# Fitting a minibinder to the charged face of ribonuclease H

This site on bacterial ribonuclease H poses a problem of mixed charge. Aspartates and glutamates lie near lysines and arginines, with tryptophans and exposed loop backbone alongside. A binder has to pair each charge without crowding its neighbours, and make up for the water it strips from polar groups.

The target sequence is: MTHVDIFTDGACSGNPGPGGWGAILRSGETERELSGGEAHTTNNRMELLAAIEGLAALKRGCAVHLHSDSQYLRDGITKWIHGWKRNGWRTADKKPVKNAELWQRLDEERNRHEVTFHWIKGHAGHPENERADELARGGMEPFKRKPARVASPA

The starting minibinder, 68 residues long, meets it with two helices: SIDYEGLLIDFLERFEYISKVIVRALRAKYGGENEEVREIDELLKEIRDILSKKIDEIIEILYKLEAQ

Computed backbone of the complex, before any changes:
Amino acid sequence: MTHVDIFTDGACSGNPGPGGWGAILRSGETERELSGGEAHTTNNRMELLAAIEGLAALKRGCAVHLHSDSQYLRDGITKWIHGWKRNGWRTADKKPVKNAELWQRLDEERNRHEVTFHWIKGHAGHPENERADELARGGMEPFKRKPARVASPA
Amino acid sequence: SIDYEGLLIDFLERFEYISKVIVRALRAKYGGENEEVREIDELLKEIRDILSKKIDEIIEILYKLEAQ
Repeated sequence: MTHVDIFTDGACSGNPGPGGWGAILRSGETERELSGGEAHTTNNRMELLAAIEGLAALKRGCAVHLHSDSQYLRDGITKWIHGWKRNGWRTADKKPVKNAELWQRLDEERNRHEVTFHWIKGHAGHPENERADELARGGMEPFKRKPARVASPA
Repeated sequence: SIDYEGLLIDFLERFEYISKVIVRALRAKYGGENEEVREIDELLKEIRDILSKKIDEIIEILYKLEAQ
């Protein structure tokens, strides 16, 4: 089984607002950088999407080590997802769990692989996650454009 | 009707975002390897974990209320 390290980060300007995600995939001496963005999103959605797209880029099952400093991702993977799956992805009020569709995509993608998550405490000495942050912020840039000046508020 | 769980999760998300903005601004002003900035980052992460734990407890109580 191929061994892959994935380093992820999300970014958002405003919350909600323009956002971006970044992922670095490393297998041996080979490295691949991924990024993207959305015009109206949240930081937590971008953290999820970085993990989803990183895993989805692997076309066959791998032994994956996924590195993230997202406490949101950690809490979802390590505790919340069990209850969500048991309750049909609905809250006590029978409303959809927040970001349920992204959590479901993440669960599907992680089950295609043997994934070990590594929860980084946001230490500045993690150059791969610092690069993933740069990728995330770069992915967000096309979506930070101002609206055209067609009309002004009175 | 009010989405109590959604509101609590939105609050947690807002705290996480504000924390990230604060730390990024401090790193820009005082340097990415500044020890005091690292300590602030760690404290904000600890507060976030306390909030998450208490929100989990509230959500369990909300499930009990729904079961009545």

All structures and changes in binding described here come from computation rather than measurement. Each variant makes one mutation in the best design so far and is compared with that design.

## The N-terminus and the region around target Q71

What is the effect of the binder mutation Y4T on binding?

Result: Positive, and the predicted gain is large. At the start of helix 1, tyrosine only grazes target D93, whereas threonine hydrogen-bonds to it through both side chain and backbone. A hydroxyl held near the main chain seems to suit this loop. Binder E16 also shifts from target N44 to the backbone of Q71 and Y72. Y4T is carried forward.

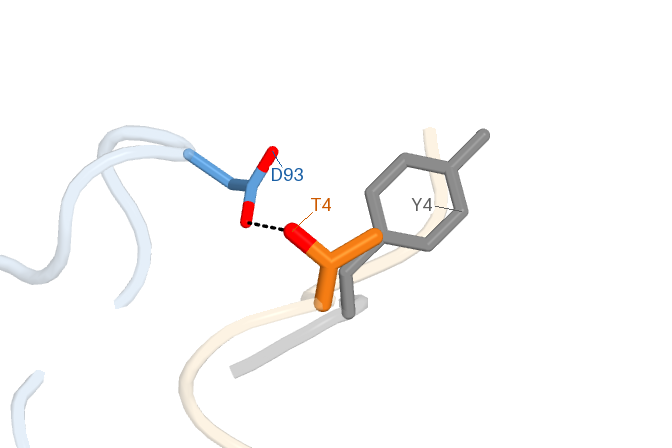
Y4T beside target D93, with the old side chain in gray, the new one in orange and the target in blue. Dashes in these pictures mark polar contacts in a single prediction; the text goes by what most predictions agree on, which may be fewer bonds.

What would you expect from K45S, in helix 2?

Result: Expect roughly unchanged binding. Serine gives up lysine's packing against target Q71 and K121, but keeps the backbone hydrogen bond to Q71 and adds one from its side chain. The trade appears even, and the binder keeps K45.

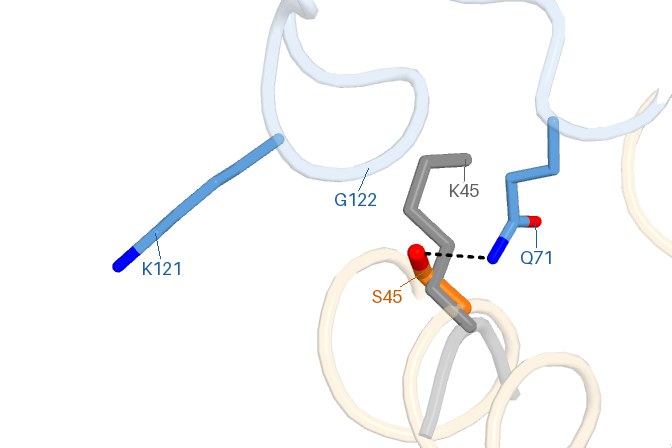
K45S with target Q71, K121 and G122.

Can the I2S variant out-bind the best design so far?

Result: No, it is predicted to tie. In the binder's N-terminal loop, either residue merely brushes target D93, so little seems to depend on it, although binder T4 loses a hydrogen bond to D93. Isoleucine stays.

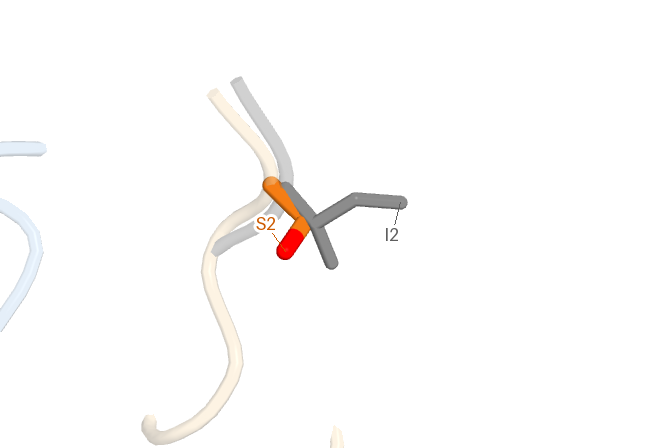
I2S, with no target residue near enough to draw.

Does the E16S variant retain, exceed or fall short of the binding of the best design so far?

Result: It falls short in the prediction. From helix 1, glutamate hydrogen-bonds to the backbone of target Q71 and Y72, a distance serine is probably too short to span. Binder Y17 also loses its hold on target C12, and binder K20 its salt bridge to target D9.

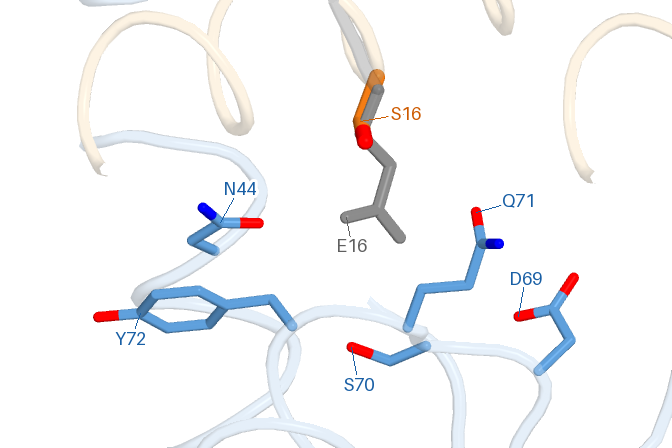
E16S with target N44, Q71 and Y72.

What happens to affinity when R48M is introduced into helix 2?

Result: Predicted affinity falls. Methionine still rests against target Q71 and removes a like-charge encounter with target R74, but cannot replace arginine's salt bridge to target D75. That attraction apparently outweighs the repulsion.

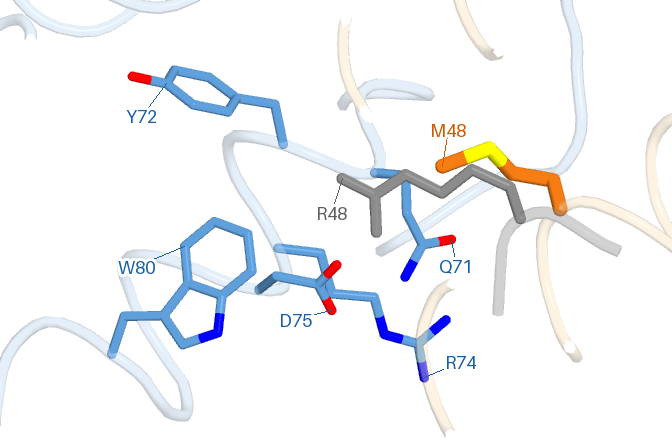
R48M with target Q71, R74 and D75.

## Along helix 1

How does R24K affect binding?

Result: Negative, with a large predicted loss. Arginine forms a salt bridge with target D133 and lies against target R137. Lysine loses both contacts yet remains near the positive charge of R137, suggesting that arginine's reach and flat guanidinium group matter beyond charge alone.

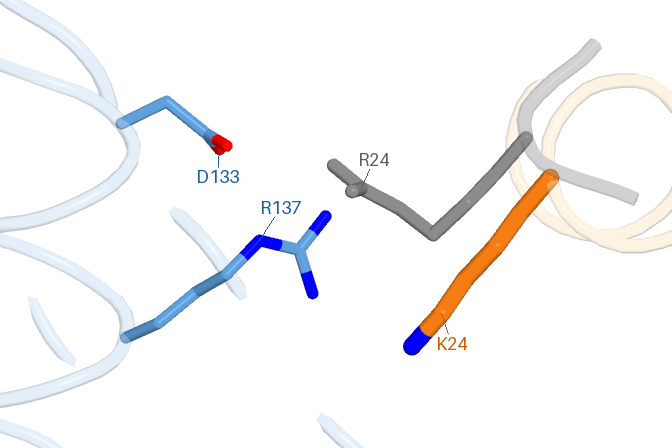
R24K with target D133 and R137.

What would you expect if I9W were applied to the binder?

Result: Expect about the same binding. Isoleucine touches target W80, and tryptophan extends that contact to W84. The extra surface brings no clear benefit, perhaps because binder E16 lets go of target Q71. The mutation is not kept.

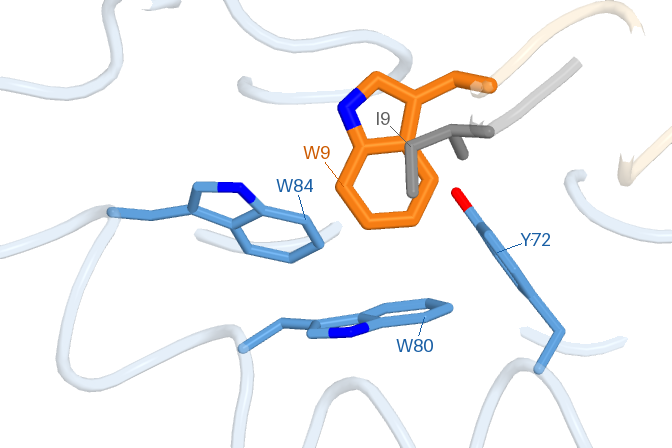
I9W with target Y72, W80 and W84.

Can I9E, at the same position, out-bind the best design so far?

Result: No, it is predicted to fall far short. The variant has no reliably modelled position on the target, so its contacts are unknown. One plausible cause is the cost of removing water from a carboxylate beside target W80.

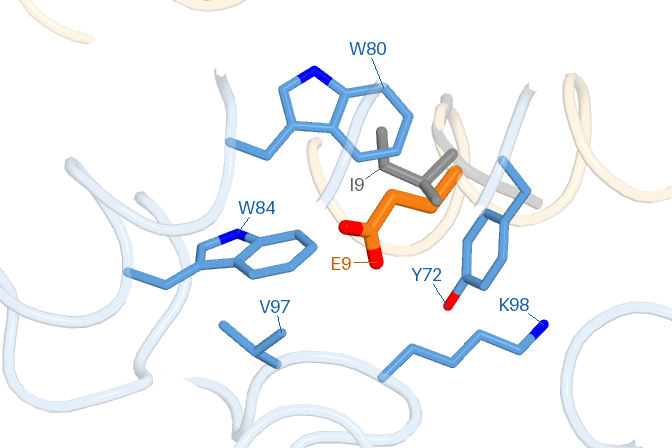
I9E laid onto the earlier design's pose, with target Y72, W80, W84 and K98.

Does E13H retain, exceed or fall short of the binding of the best design so far?

Result: It falls far short in the prediction. Glutamate hydrogen-bonds to target T42, touches N44 and pairs with K98. With histidine, no trustworthy arrangement of the complex emerges. A rigid ring may fit poorly here, but this variant alone cannot separate that from the loss of glutamate's contacts.

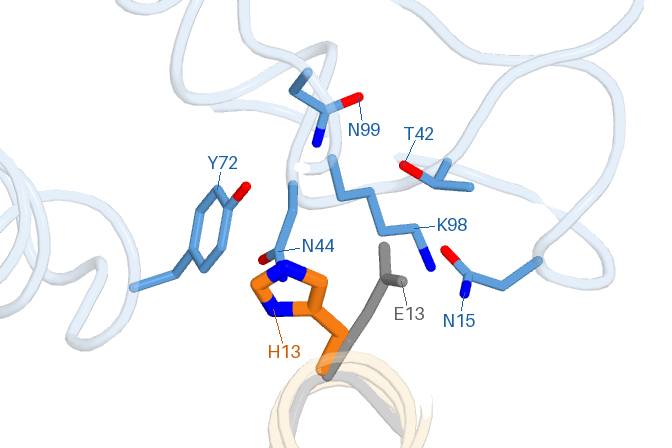
E13H laid onto the earlier design's pose, with target N15, T42, N44 and K98.

## Facing target residues 69 to 80

What happens to affinity when D49Y is introduced into helix 2?

Result: Computed affinity falls sharply. Aspartate hydrogen-bonds to target Q71 and forms a salt bridge with R74. The bulky, neutral tyrosine does neither and only skims Q71, so a compact acid seems the better match.

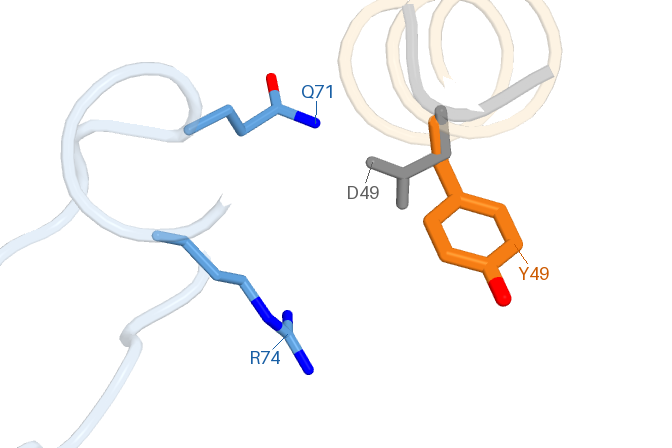
D49Y with target Q71 and R74.

What is the effect of S52N, one turn further along helix 2?

Result: Negative, and strongly so in the prediction. Serine's hydroxyl hydrogen-bonds to both target D75 and K79, while asparagine keeps only D75. Both side chains can donate and accept hydrogen bonds, so the difference probably lies in size and geometry.

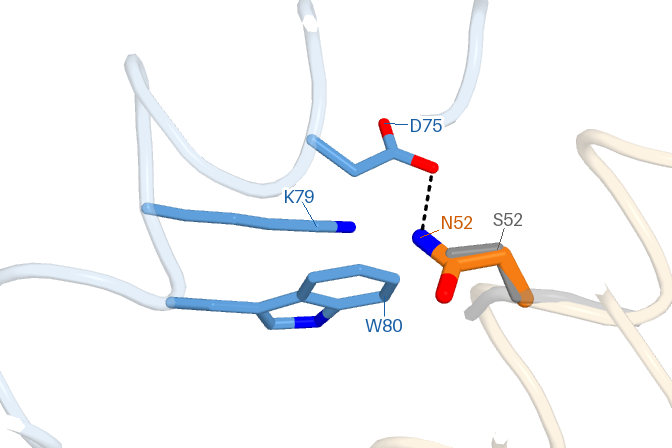
S52N with target D75, K79 and W80.

What would you expect from L12F, in helix 1?

Result: Expect much weaker binding. Leucine sits against target W80, but phenylalanine meets Q71 instead. Binder E13 loses its salt bridge to target K98, and binder K20 its contacts with target N43. Although some new contacts form, the larger ring seems to unsettle the surrounding fit.

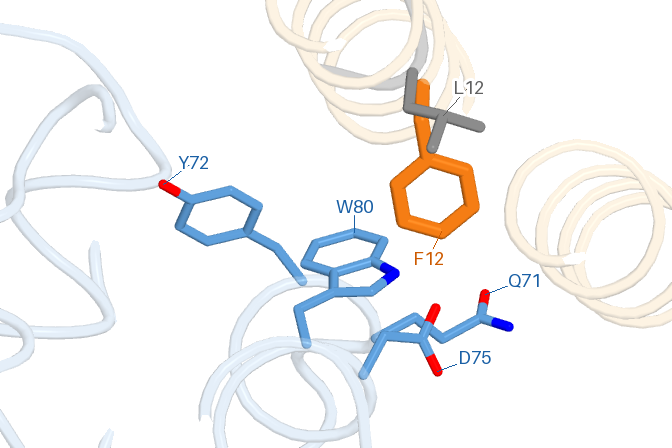
L12F with target Q71, Y72, D75 and W80.

Can the S52E variant out-bind the best design so far?

Result: No, its predicted binding falls short. Glutamate gains a salt bridge to target K79 and a hydrogen bond to W80, but puts a negative charge beside target D75, formerly serine's partner. The gains may explain why it suffers less than asparagine, though neither reproduces serine's pair of hydrogen bonds.

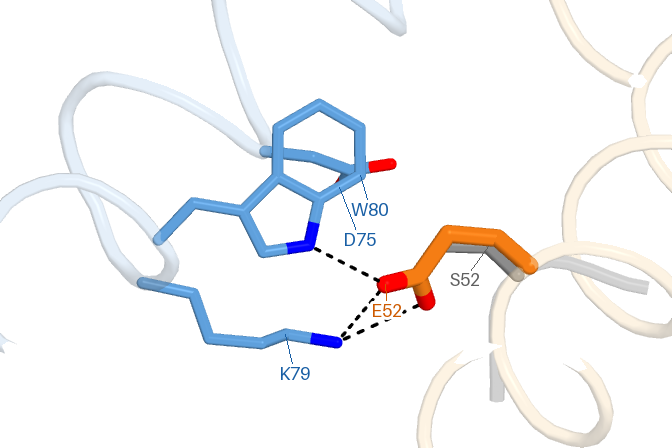
S52E with target D75, K79 and W80.

Does K45R retain, exceed or fall short of the binding of the best design so far?

Result: It is predicted to exceed it. Arginine preserves lysine's contacts with target Q71 and K121 and also reaches D69, making a salt bridge and a hydrogen bond to its backbone. Neither lysine nor serine engages D69, which likely explains the gain. Binder R27 also pairs with target E130. K45R is carried forward alongside Y4T.

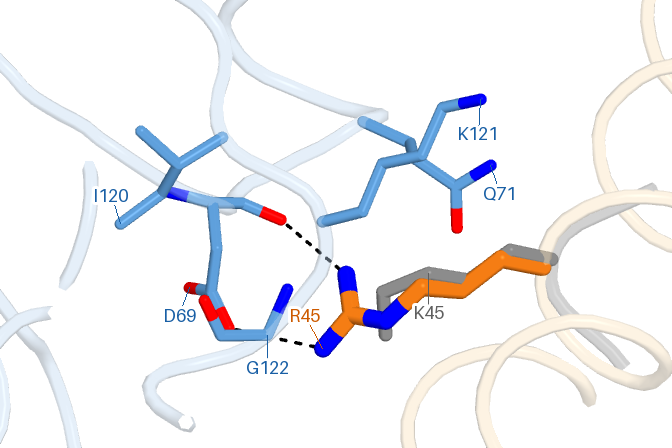
K45R with target D69, Q71 and K121.

## Around target K98 and the nearby loops

What happens to affinity when D10E is introduced into helix 1?

Result: Modelled affinity holds steady. Aspartate forms a salt bridge with target K98, whereas the longer glutamate makes only glancing contact. This ion pair seems to contribute little, as is common where water competes. The binder keeps D10.

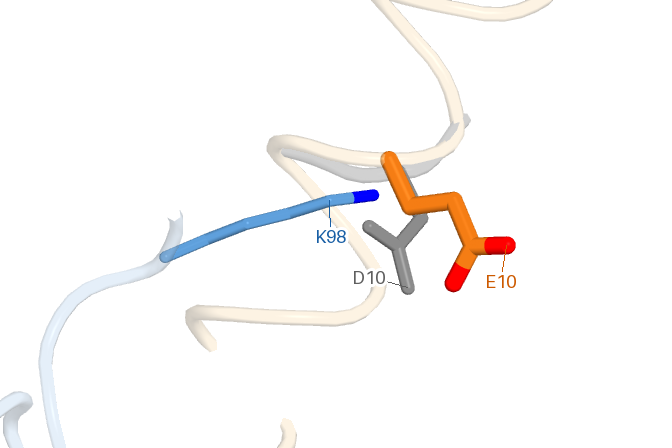
D10E with target K98.

What does S1R do to binding?

Result: Neutral, by prediction. At the binder's tip, serine hardly meets target K95, while arginine lies against target D93 and hydrogen-bonds to its backbone. Ordering a flexible chain end may cost as much as these contacts return. Serine stays.

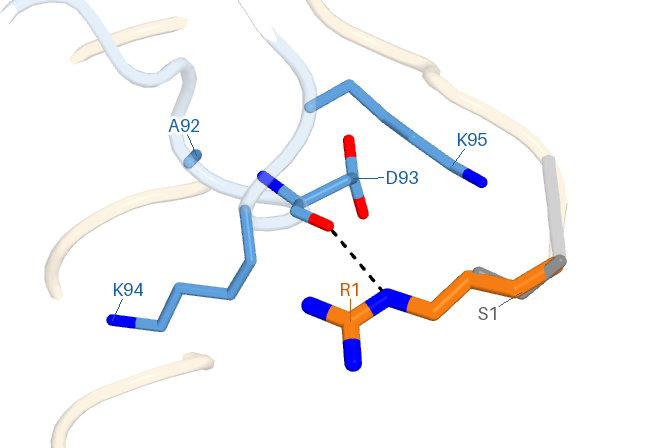
S1R with target A92, D93, K94 and K95.

What would you expect from Y63R, near the end of helix 2?

Result: Expect little change in binding. Tyrosine covers target N87, T91 and A92 and hydrogen-bonds to the backbone of R90 and A92. Arginine keeps only the packing against A92, and the contacts do not explain why this is tolerated. Tyrosine stays.

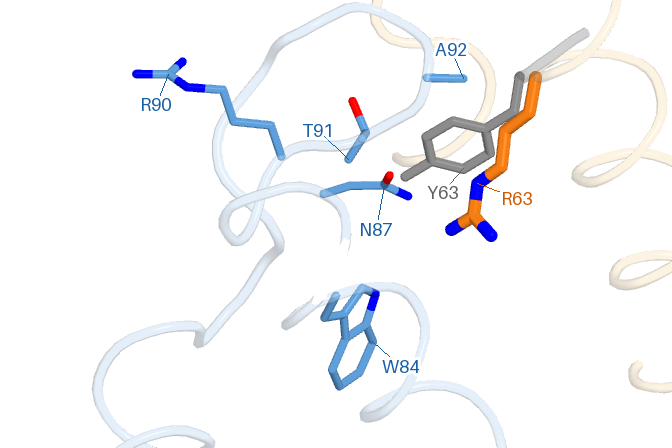
Y63R with target N87, R90, T91 and A92.

Can the I9A variant out-bind the best design so far?

Result: No, the prediction is a tie. Alanine gives up the contact with target W80 and scarcely reaches K98. Since both alanine and tryptophan are tolerated, the trouble with glutamate here is probably its charge. Isoleucine remains.

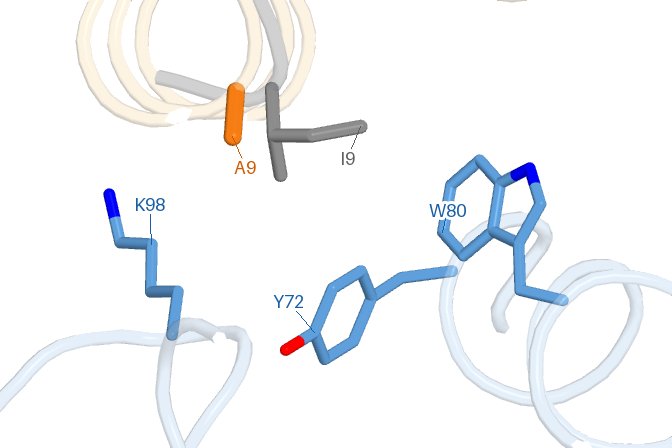
I9A with target Y72, W80 and K98.

Does E13G retain, exceed or fall short of the binding of the best design so far?

Result: It exceeds it in the prediction. Glycine gives up glutamate's bonds to target T42 and K98 and only brushes N15 and N44. Elsewhere, binder E5 gains a hydrogen bond to target W84, and binder Y17 settles against target N43. Glycine usually costs helix stability, but removing the side chain may let helix 1 seat better, which would also fit the poor showing of histidine. E13G is kept.

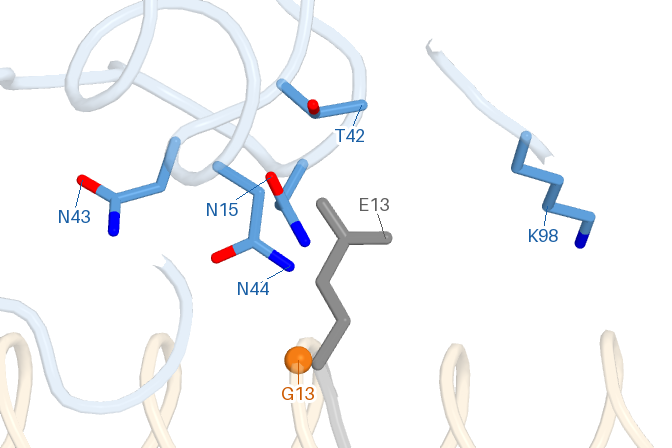
E13G with target N15, T42, N43, N44 and K98.

## The whole interface

The best design overall combines Y4T, E13G and K45R, and is predicted to bind far better than the start, with a confidently modelled interface.

Its sequence is: SIDTEGLLIDFLGRFEYISKVIVRALRAKYGGENEEVREIDELLREIRDILSKKIDEIIEILYKLEAQ

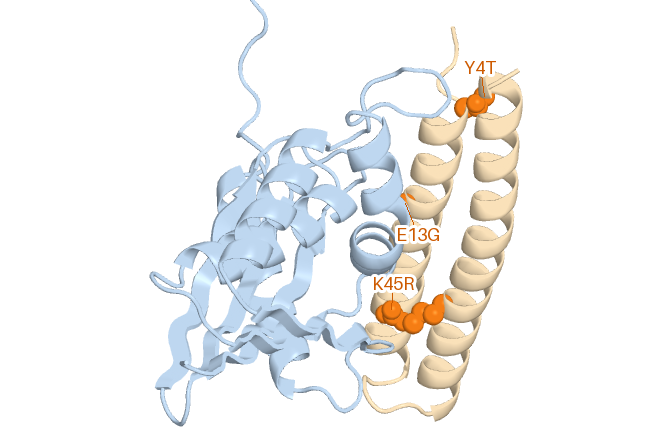
The final complex, with the target in pale blue, the binder in pale orange and side chains that differ from the start as orange spheres.

The predictions favor arginines facing the target's acids: binder R24 with target D133, R45 with D69 and R48 with D75. They also favor polar groups of suitable length, with binder T4 at target D93, E16 at the backbone of Q71 and Y72, D49 at Q71 and R74, and S52 between D75 and K79. Leucine at binder position 12 suits target W80, and glycine does best of the residues tried at position 13.

Binder Y17 against the loop containing target G14, binder K20 with target D9 and E47, and binder D56 with target K79 and W80 add to the modelled interface, though no variant tests them. Binder positions 1, 2, 10 and 63 tolerate the mutations tried, and position 9 accepts small or large nonpolar side chains.

The predictions argue against an acid at binder position 9, the larger rings tried at 12, 13 and 49, and longer side chains at 52. They also disfavor shortening binder E16, removing the charge of R48 or treating lysine as a substitute for R24.